The binder covered a surface of two parts on the CinA C-terminal domain-containing protein from Pediococcus: a helical patch bearing proline, leucine and tyrosine side chains, and a neighboring strand rich in polar residues. The starting design, a 93-residue minibinder, reached both parts with its helices, loops and strands.

Target sequence: MNTKLVNYVVKSLIEKNISITAAESLTGGLFQSEITSVPGSSDIFTGGFVTYADVVKTQLLDVPAPLIQQYGVVSYEVAVAMAQGAQKKLRTDLAVSFTGAAGPAGLEGETAGTAWIGINFQGQTDAYDLHHPELARNDFREACCEFAFQKISDRIL

Starting binder: MRLSVRELLSRVARDDRVLSREEMEAAIRKSGAPVEVAEAEGRVLRMAEVRWSENGWRALTVFVRVGPGRWRREVFLDPEEIEEFRRAVRESR

The two are predicted to dock like this:
């Protein structure tokens, strides 16, 4: 994990009083854990979500079940819905979502190392795809988190 | 914050979320919905709305042309926001 990037982003969010939450599937809470590793993070982070199963995305974040069925859980549309749902539940300025297949549990050369990352800022949501089938499972989960911190740095800060 | 046509169009300076024509057409095909074409604030809009009648869920995807072969995408899932955006488009003509 790029500790300098994490510290910079979280401290900048604190300084600017930009509240943040997250909805994590494949990353399992890693992004939120990195936020809380920075002293003072409770000023802008009160909690978030680990929505590992599809049904939990609907139950906790109001992600429409037919949206998941029609577009697939690893998709632009589901990443957007997860970020929007998390933002609405916790009323934050910023919400980040992670949905994907870290591997290798999928079949060789298939969807492993693929994720969609949603970023909602003040009610406006974009999503980005990340593809690194060459990375080991935990390295890919870290790459997703670093990508999100970098996007926050570039687009919000 | 509610997304207006003016606010959606103000995002055009950020290239990293701009779709090619091919990407936009692929997303429309995934929706399976008819495409509505509109103009608002001098920009071409392509909109596709999916409704799942049994559950009352809706999704409106809006593509704004920001240049030749360049499109910006937004998805609305809240019925009130969908109606608000559609009203804003009608009123901006």
């Amino acid at each position: 994990m790029n500790t300098k990037l994490v510290n910079y982003v979280v401290k900048s969010l604190i300084e600017k009083n930009i509240s943040i939450t997250a909805a994590e599937s494949l990353t399992g809470g890693l992004f939120q854990s990195e936020i809380t590793s920075v002293p003072g993070s409770s000023d802008i982070f009160t909690g978030g979500f680990v929505t590992y199963a599809d049904v939990v995305k609907t139950q906790l974040l109001d992600v429409p079940a037919p949206l998941i069925q029609q577009y697939g859980v690893v998709s632009y549309e589901v990443a957007v819905a997860m970020a929007q749902g998390a933002q609405k539940k916790l009323r934050t300025d910023l919400a980040v979502s992670f949905t994907g297949a870290a591997g290798p549990a999928g079949l060789e050369g298939e969807t492993a190392g693929t994720a969609w990352i949603g970023i909602n800022f003040q009610g406006q949501t974009d999503a980005y795809d990340l593809h690194h089938p060459e990375l080991a499972r935990n390295d890919f989960r870290e790459a997703c988190c670093e990508f999100a911190f970098q996007k926050i740095s570039d687009r919000i800060l | 914050m509610r997304l207006s046509v003016r606010e959606l169009l103000s995002r055009v300076a950020r290239d990293d979320r701009v779709l090619s024509r091919e990407e936009m057409e692929a997303a429309i095909r995934k929706s399976g919905a008819p495409v509505e074409v509109a103009e608002a604030e001098g920009r071409v809009l392509r909109m596709a709305e999916v409704r799942w009648s049994e559950n009352g869920w809706r999704a409106l995807t809006v593509f704004v042309r920001v240049g030749p072969g360049r499109w910006r995408r937004e998805v609305f899932l809240d019925p009130e926001e969908i109606e608000e955006f559609r009203r804003a488009v009608r009123e901006s003509r």

All structures and outcomes here were computed from models of the complex, and none was measured. Each candidate was compared with the baseline, the best design up to that point.

## Candidate 1: Strand 4

Together, R72N, E74L and V75R were predicted to bind worse. In the starting binder, R72 formed a salt bridge with target D126, E74 sat near that same negative charge, and V75 rested against target Y76. The candidate had no reliable modeled placement, and no single substitution could be blamed.

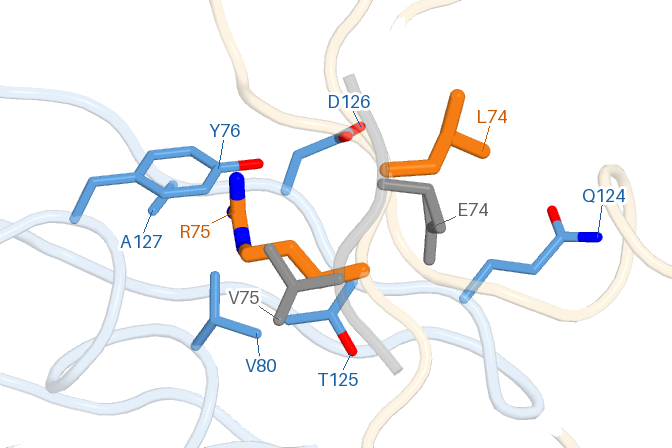
V75R and E74L laid onto the earlier pose near target Y76, V80 and Q124–A127, with old side chains gray, new ones orange and target residues blue. Dashes in these pictures mark polar contacts in a single prediction; the discussion ignores those that don't recur across predictions.

## Candidate 2: Loop position 15

D15N gave a large predicted gain. The binder's aspartate had made no lasting contact, whereas asparagine hydrogen-bonded to target Q124 and the T125 backbone and lay against Q124 and D126. Its amide can donate hydrogen bonds and carries no charge, which probably suited a spot beside the acidic D126. This became the baseline.

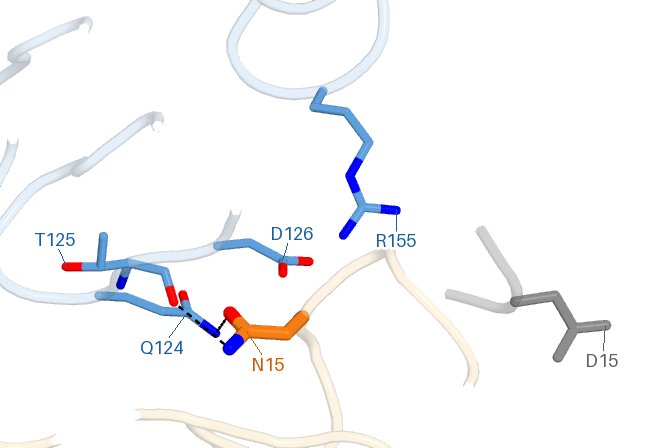
D15N near target Q124, T125 and D126, with the old binder laid onto the new pose.

## Candidate 3: Loop position 16

D16E was predicted to bind far worse. Binder D16 had formed salt bridges with target K151 and R155 and hydrogen-bonded to Y128. Glutamate left the binding position uncertain despite keeping the charge, suggesting that side-chain length mattered.

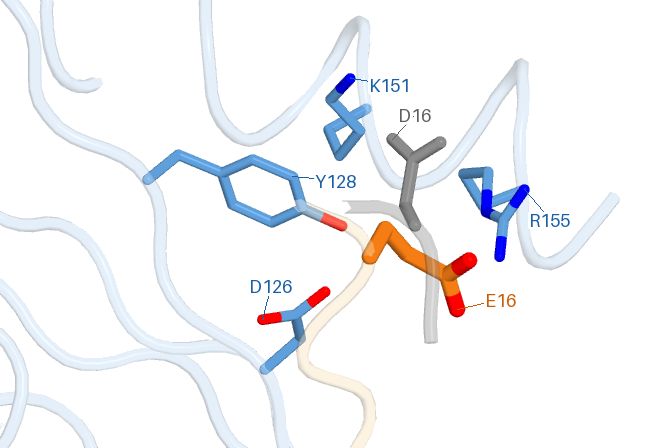
D16E laid onto the earlier pose beside target D126, Y128, K151 and R155.

## Candidate 4: Position 74

On its own, E74L was expected to hurt considerably. The binder's glutamate had leaned against target Q124 and hydrogen-bonded to the T125 backbone, while leucine only grazed T125. A hydrocarbon side chain cannot make that bond, which may explain part of the loss.

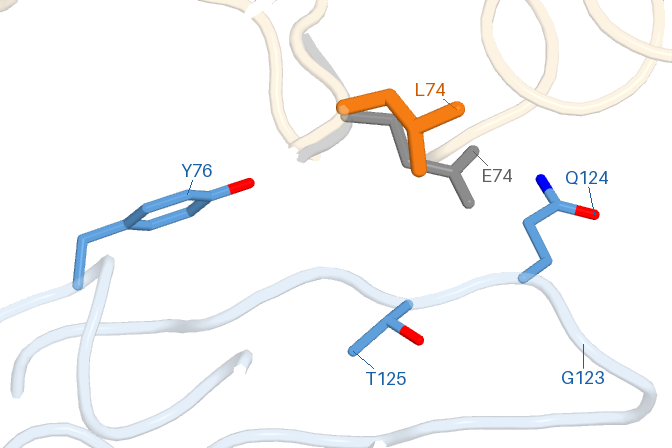
E74L beside target Y76, G123, Q124 and T125.

## Candidate 5: Helix 2

K30F was predicted to destabilize the complex greatly. Phenylalanine kept the binder's backbone hydrogen bond to target Q70 and nestled against Q70 and Y71, but lost lysine's hydrogen bond to the Y71 backbone. The added ring apparently could not replace that polar link.

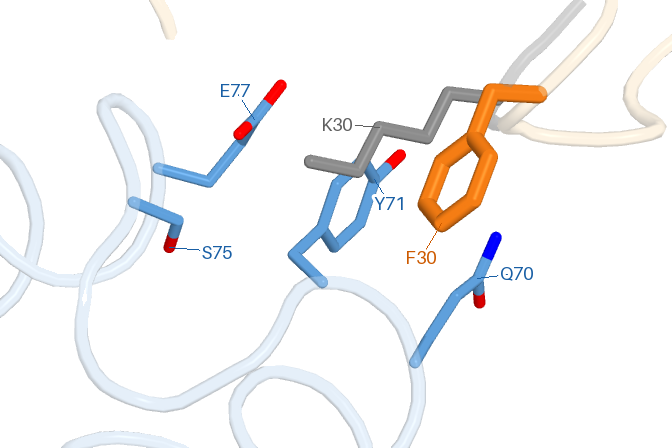
K30F beside target Q70, Y71, S75 and E77.

## Candidate 6: The loop and strand 4

Combining N15F, R17K and E74R produced a large predicted loss. In the baseline, binder N15 and E74 both hydrogen-bonded to the target's T125 backbone, and R17 formed a salt bridge with target D129. The model could not place the candidate with confidence, and the three effects could not be separated.

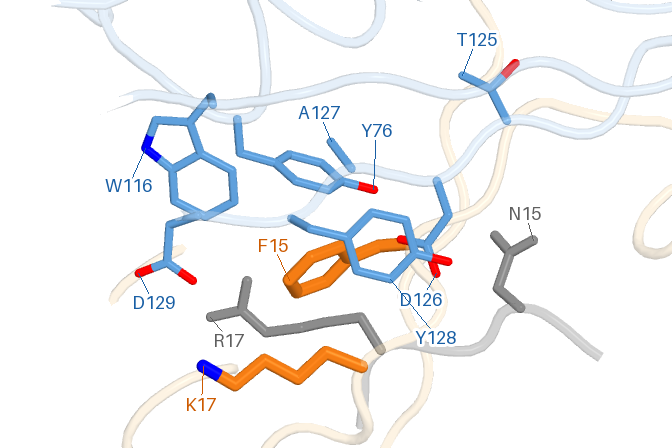
N15F and R17K laid onto the earlier pose near target W116 and T125–D129.

## Candidate 7: Loop position 78

D78A was predicted to bind much worse. Binder D78 had paired with the positive charge of target K88, which alanine cannot do. That may have contributed, but with no dependable arrangement of the complex, the cause stayed uncertain.

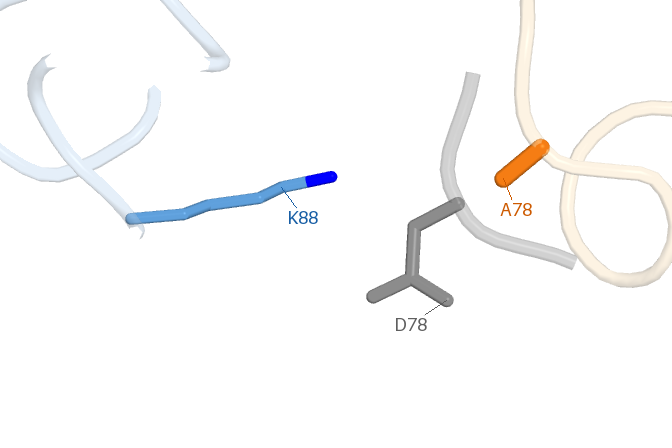
D78A near target K88.

## Candidate 8: Charge at position 16

D16R brought a steep predicted loss. It put a long, positive side chain where the binder's aspartate had paired with target K151 and R155. No convincing placement emerged, and both repulsion and bulk were plausible causes.

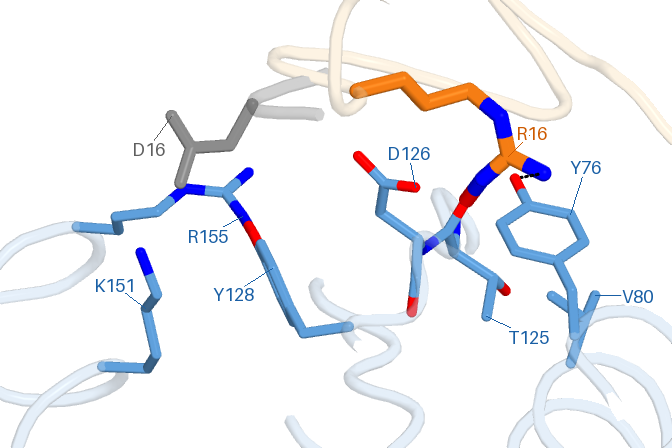
D16R near target D126, Y128, K151 and R155.

## Candidate 9: Size at position 30

K30G was expected to hurt badly. Glycine removed the binder side chain that had lain along target Y71 and bonded to its backbone, and the binding position became unclear. As with phenylalanine, the missing hydrogen bond may have mattered, and glycine also tends to loosen helices.

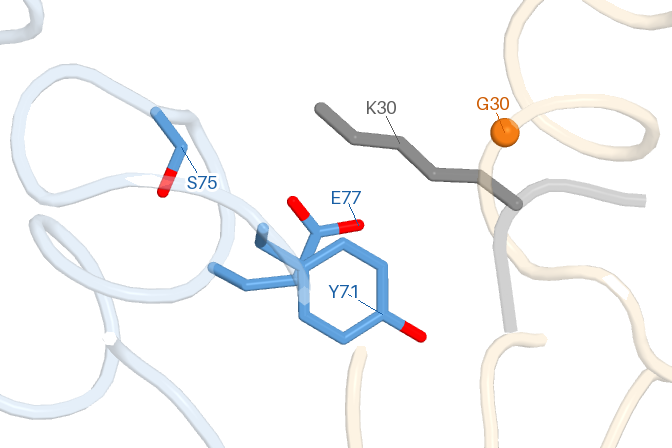
K30G near target Y71, S75 and E77.

## Candidate 10: Helix 2 and strands 3 and 4

R29A, W57Q and V75L together were predicted to bind better. Binder position 29 had no persistent target contact before or after, and Q57 kept the tryptophan's contact with target P64 while giving up P66.

At binder position 75, valine had rested against target Y76 and made a backbone hydrogen bond to Q84. Leucine kept both, reached E77 and V80, and added a backbone bond to Y76. Its longer hydrophobic side chain plausibly filled this patch better, though it was not tested alone. All three substitutions joined D15N in the baseline.

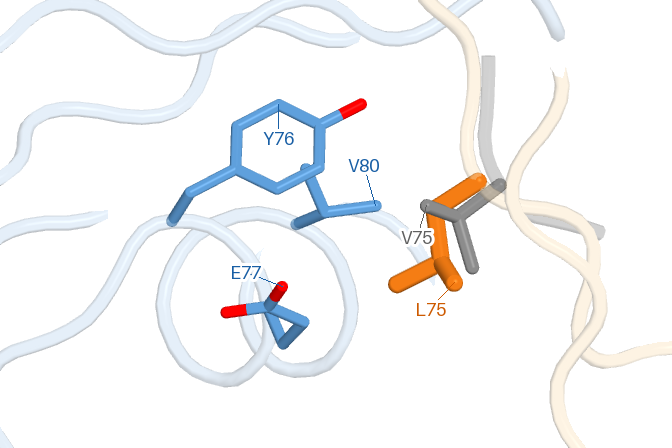
V75L beside target Y76, E77 and V80.

## Candidate 11: Helix 1 and strands 2 and 3

V12I, V50M and A59V left predicted binding about the same. All three binder positions had only brushed the target. M50 now settled against target L67 and Y71, V59 skimmed P64, and I12 made no lasting contact. Meanwhile, binder N15 lost its bond to the target's T125 backbone, so gains and losses may have canceled. The baseline stayed unchanged.

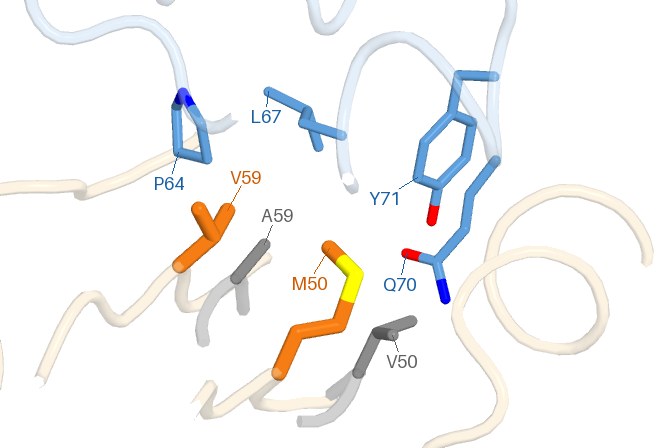
V50M and A59V near target P64, L67, Q70 and Y71.

## Candidate 12: Strands 2, 3 and 4

With V50M, A59V and E74Q, the complex was predicted to be far less stable. Binder M50 met target Q70 and Y71, and V59 met L67. Q74 kept only a faint touch on target Y76, where glutamate had also grazed Q124 and T125. Binder N15 and D16 lost hydrogen bonds to target T125 and D126, which may have outweighed the added packing.

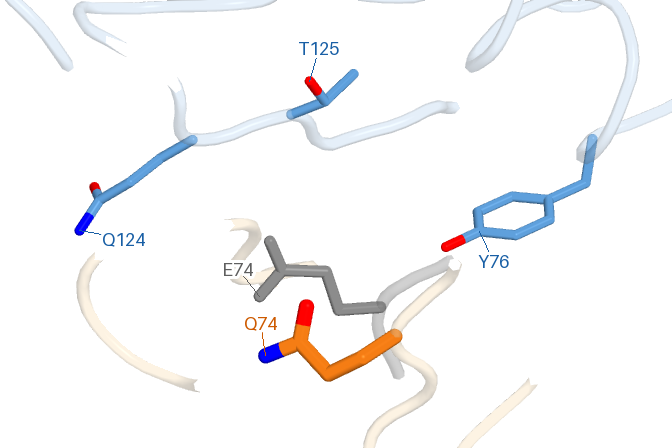
E74Q beside target Y76, Q124 and T125.

## Candidate 13: Position 59

A59V alone was a large predicted loss. Valine pressed against target L67, which alanine had only brushed, but binder N15 lost its hydrogen bonds to target Q124 and T125. The extra bulk may have shifted the binder away from the strand. Candidate 11 had tolerated this valine, however, so its effect seemed to depend on the accompanying substitutions.

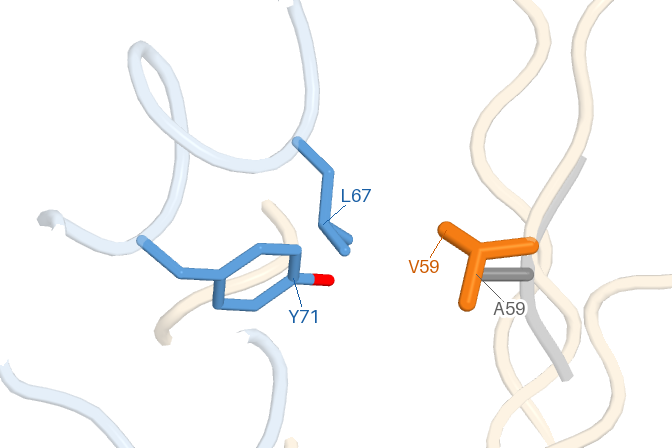
A59V beside target L67 and Y71.

## Candidate 14: The loop and strands 2 and 3

D16E, V50M and A59V were predicted to bind far worse as a set. Binder M50 and V59 again contacted the helical patch. E16 lacked the aspartate's salt bridge to target K151 and its hydrogen bond to Y128, and sat near the like charge of D126. Blame could not be apportioned, although D16E and A59V had each been a predicted loss alone.

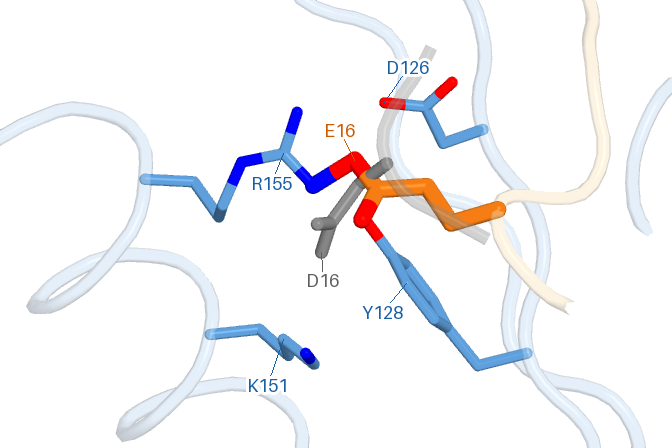
D16E beside target D126, Y128, K151 and R155.

## Candidate 15: Polarity at position 16

D16V was expected to hurt severely. Valine lay against target D126 without the aspartate's bonds to D126, Y128 or K151, and neighboring binder N15 lost its hydrogen bonds too. Taken with the glutamate and arginine results, this suggested that the site needed a side chain both short and acidic.

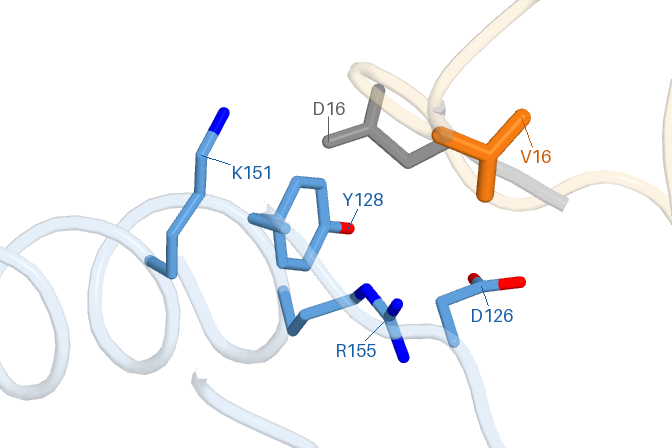
D16V beside target D126, Y128, K151 and R155.

## Candidate 16: Returning to position 78

D78M was predicted to destabilize the complex sharply. The candidate could not be reliably positioned, even though binder D78 had no stable target contact in this baseline. The contacts did not explain the result, and the earlier salt bridge to target K88 seemed unlikely to be the aspartate's whole role.

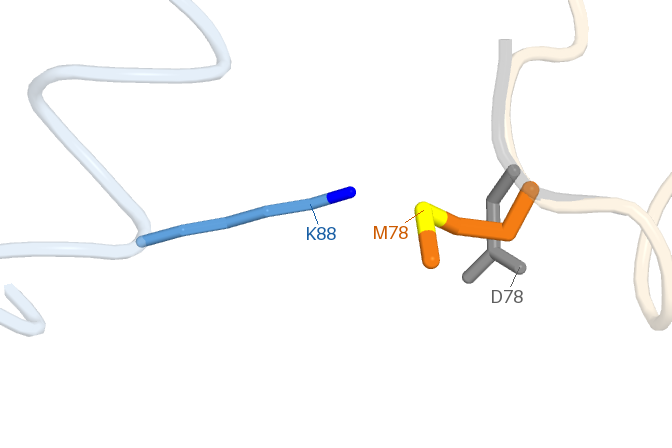
D78M laid onto the earlier pose near target K88.

## Candidate 17: Position 52

W52L led to a large predicted loss. The binder's tryptophan had covered target P66, L67 and Q70, while leucine reached only P66 and L67. The broad ring probably buried more of this helical surface than a smaller hydrophobic group could.

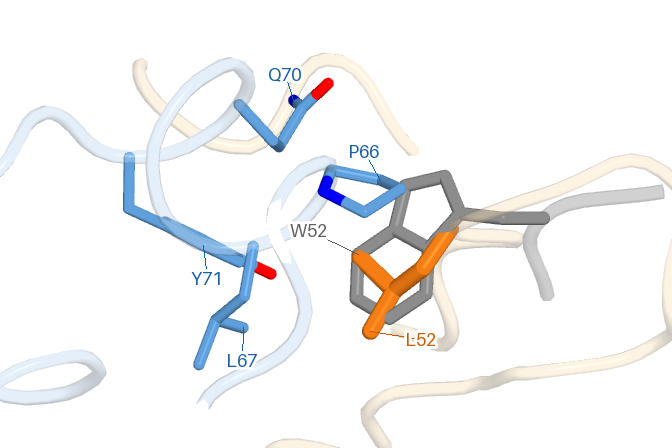
W52L beside target P66, L67, Q70 and Y71.

## Candidate 18: Position 73

R73K was predicted to bind much worse. Both side chains rested against target Y76, so that contact alone did not explain the difference, but binder L75 lost its backbone bond to Y76. Arginine's flat guanidinium group may have seated against the tyrosine better than lysine's amine.

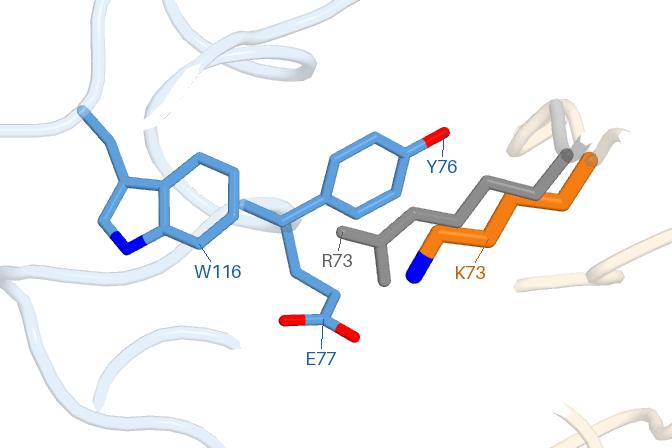
R73K near target Y76, E77 and W116.

## The final design

The best design overall was candidate 10, carrying D15N, R29A, W57Q and V75L. It was predicted to bind far better than the start, with a confidently modeled interface.

Final binder: MRLSVRELLSRVARNDRVLSREEMEAAIAKSGAPVEVAEAEGRVLRMAEVRWSENGQRALTVFVRVGPGRWRRELFLDPEEIEEFRRAVRESR

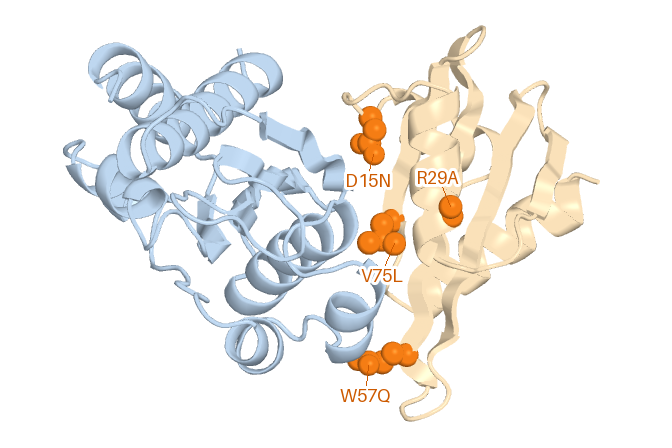
The whole final complex, with the target pale blue, the binder pale orange and side chains that differ from the start shown as orange spheres.

## What this target wants

Along the target's Q124–D129 strand, the predictions favored precise polar contacts: a neutral amide at binder position 15 for Q124 and T125, and a short acid at 16 for Y128 and K151. Binder R11 and R17 flanked this pair, meeting target Q124 and D129 respectively.

On the helical patch, they favored a broad aromatic ring at binder position 52 over target P66, L67 and Q70, lysine at 30 beside Y71, and arginine at 73 against Y76. Leucine at binder position 75 appeared to suit target Y76 and V80, though its benefit was never isolated.

The predictions argued against replacing binder E74 or D78, despite their sparse final contacts, and against enlarging A59 alone. Even D16E and R73K, which preserved charge, were large predicted losses, and extra hydrophobic contact brought no predicted gain when it came at the cost of the binder loop's hydrogen bonds to the target strand.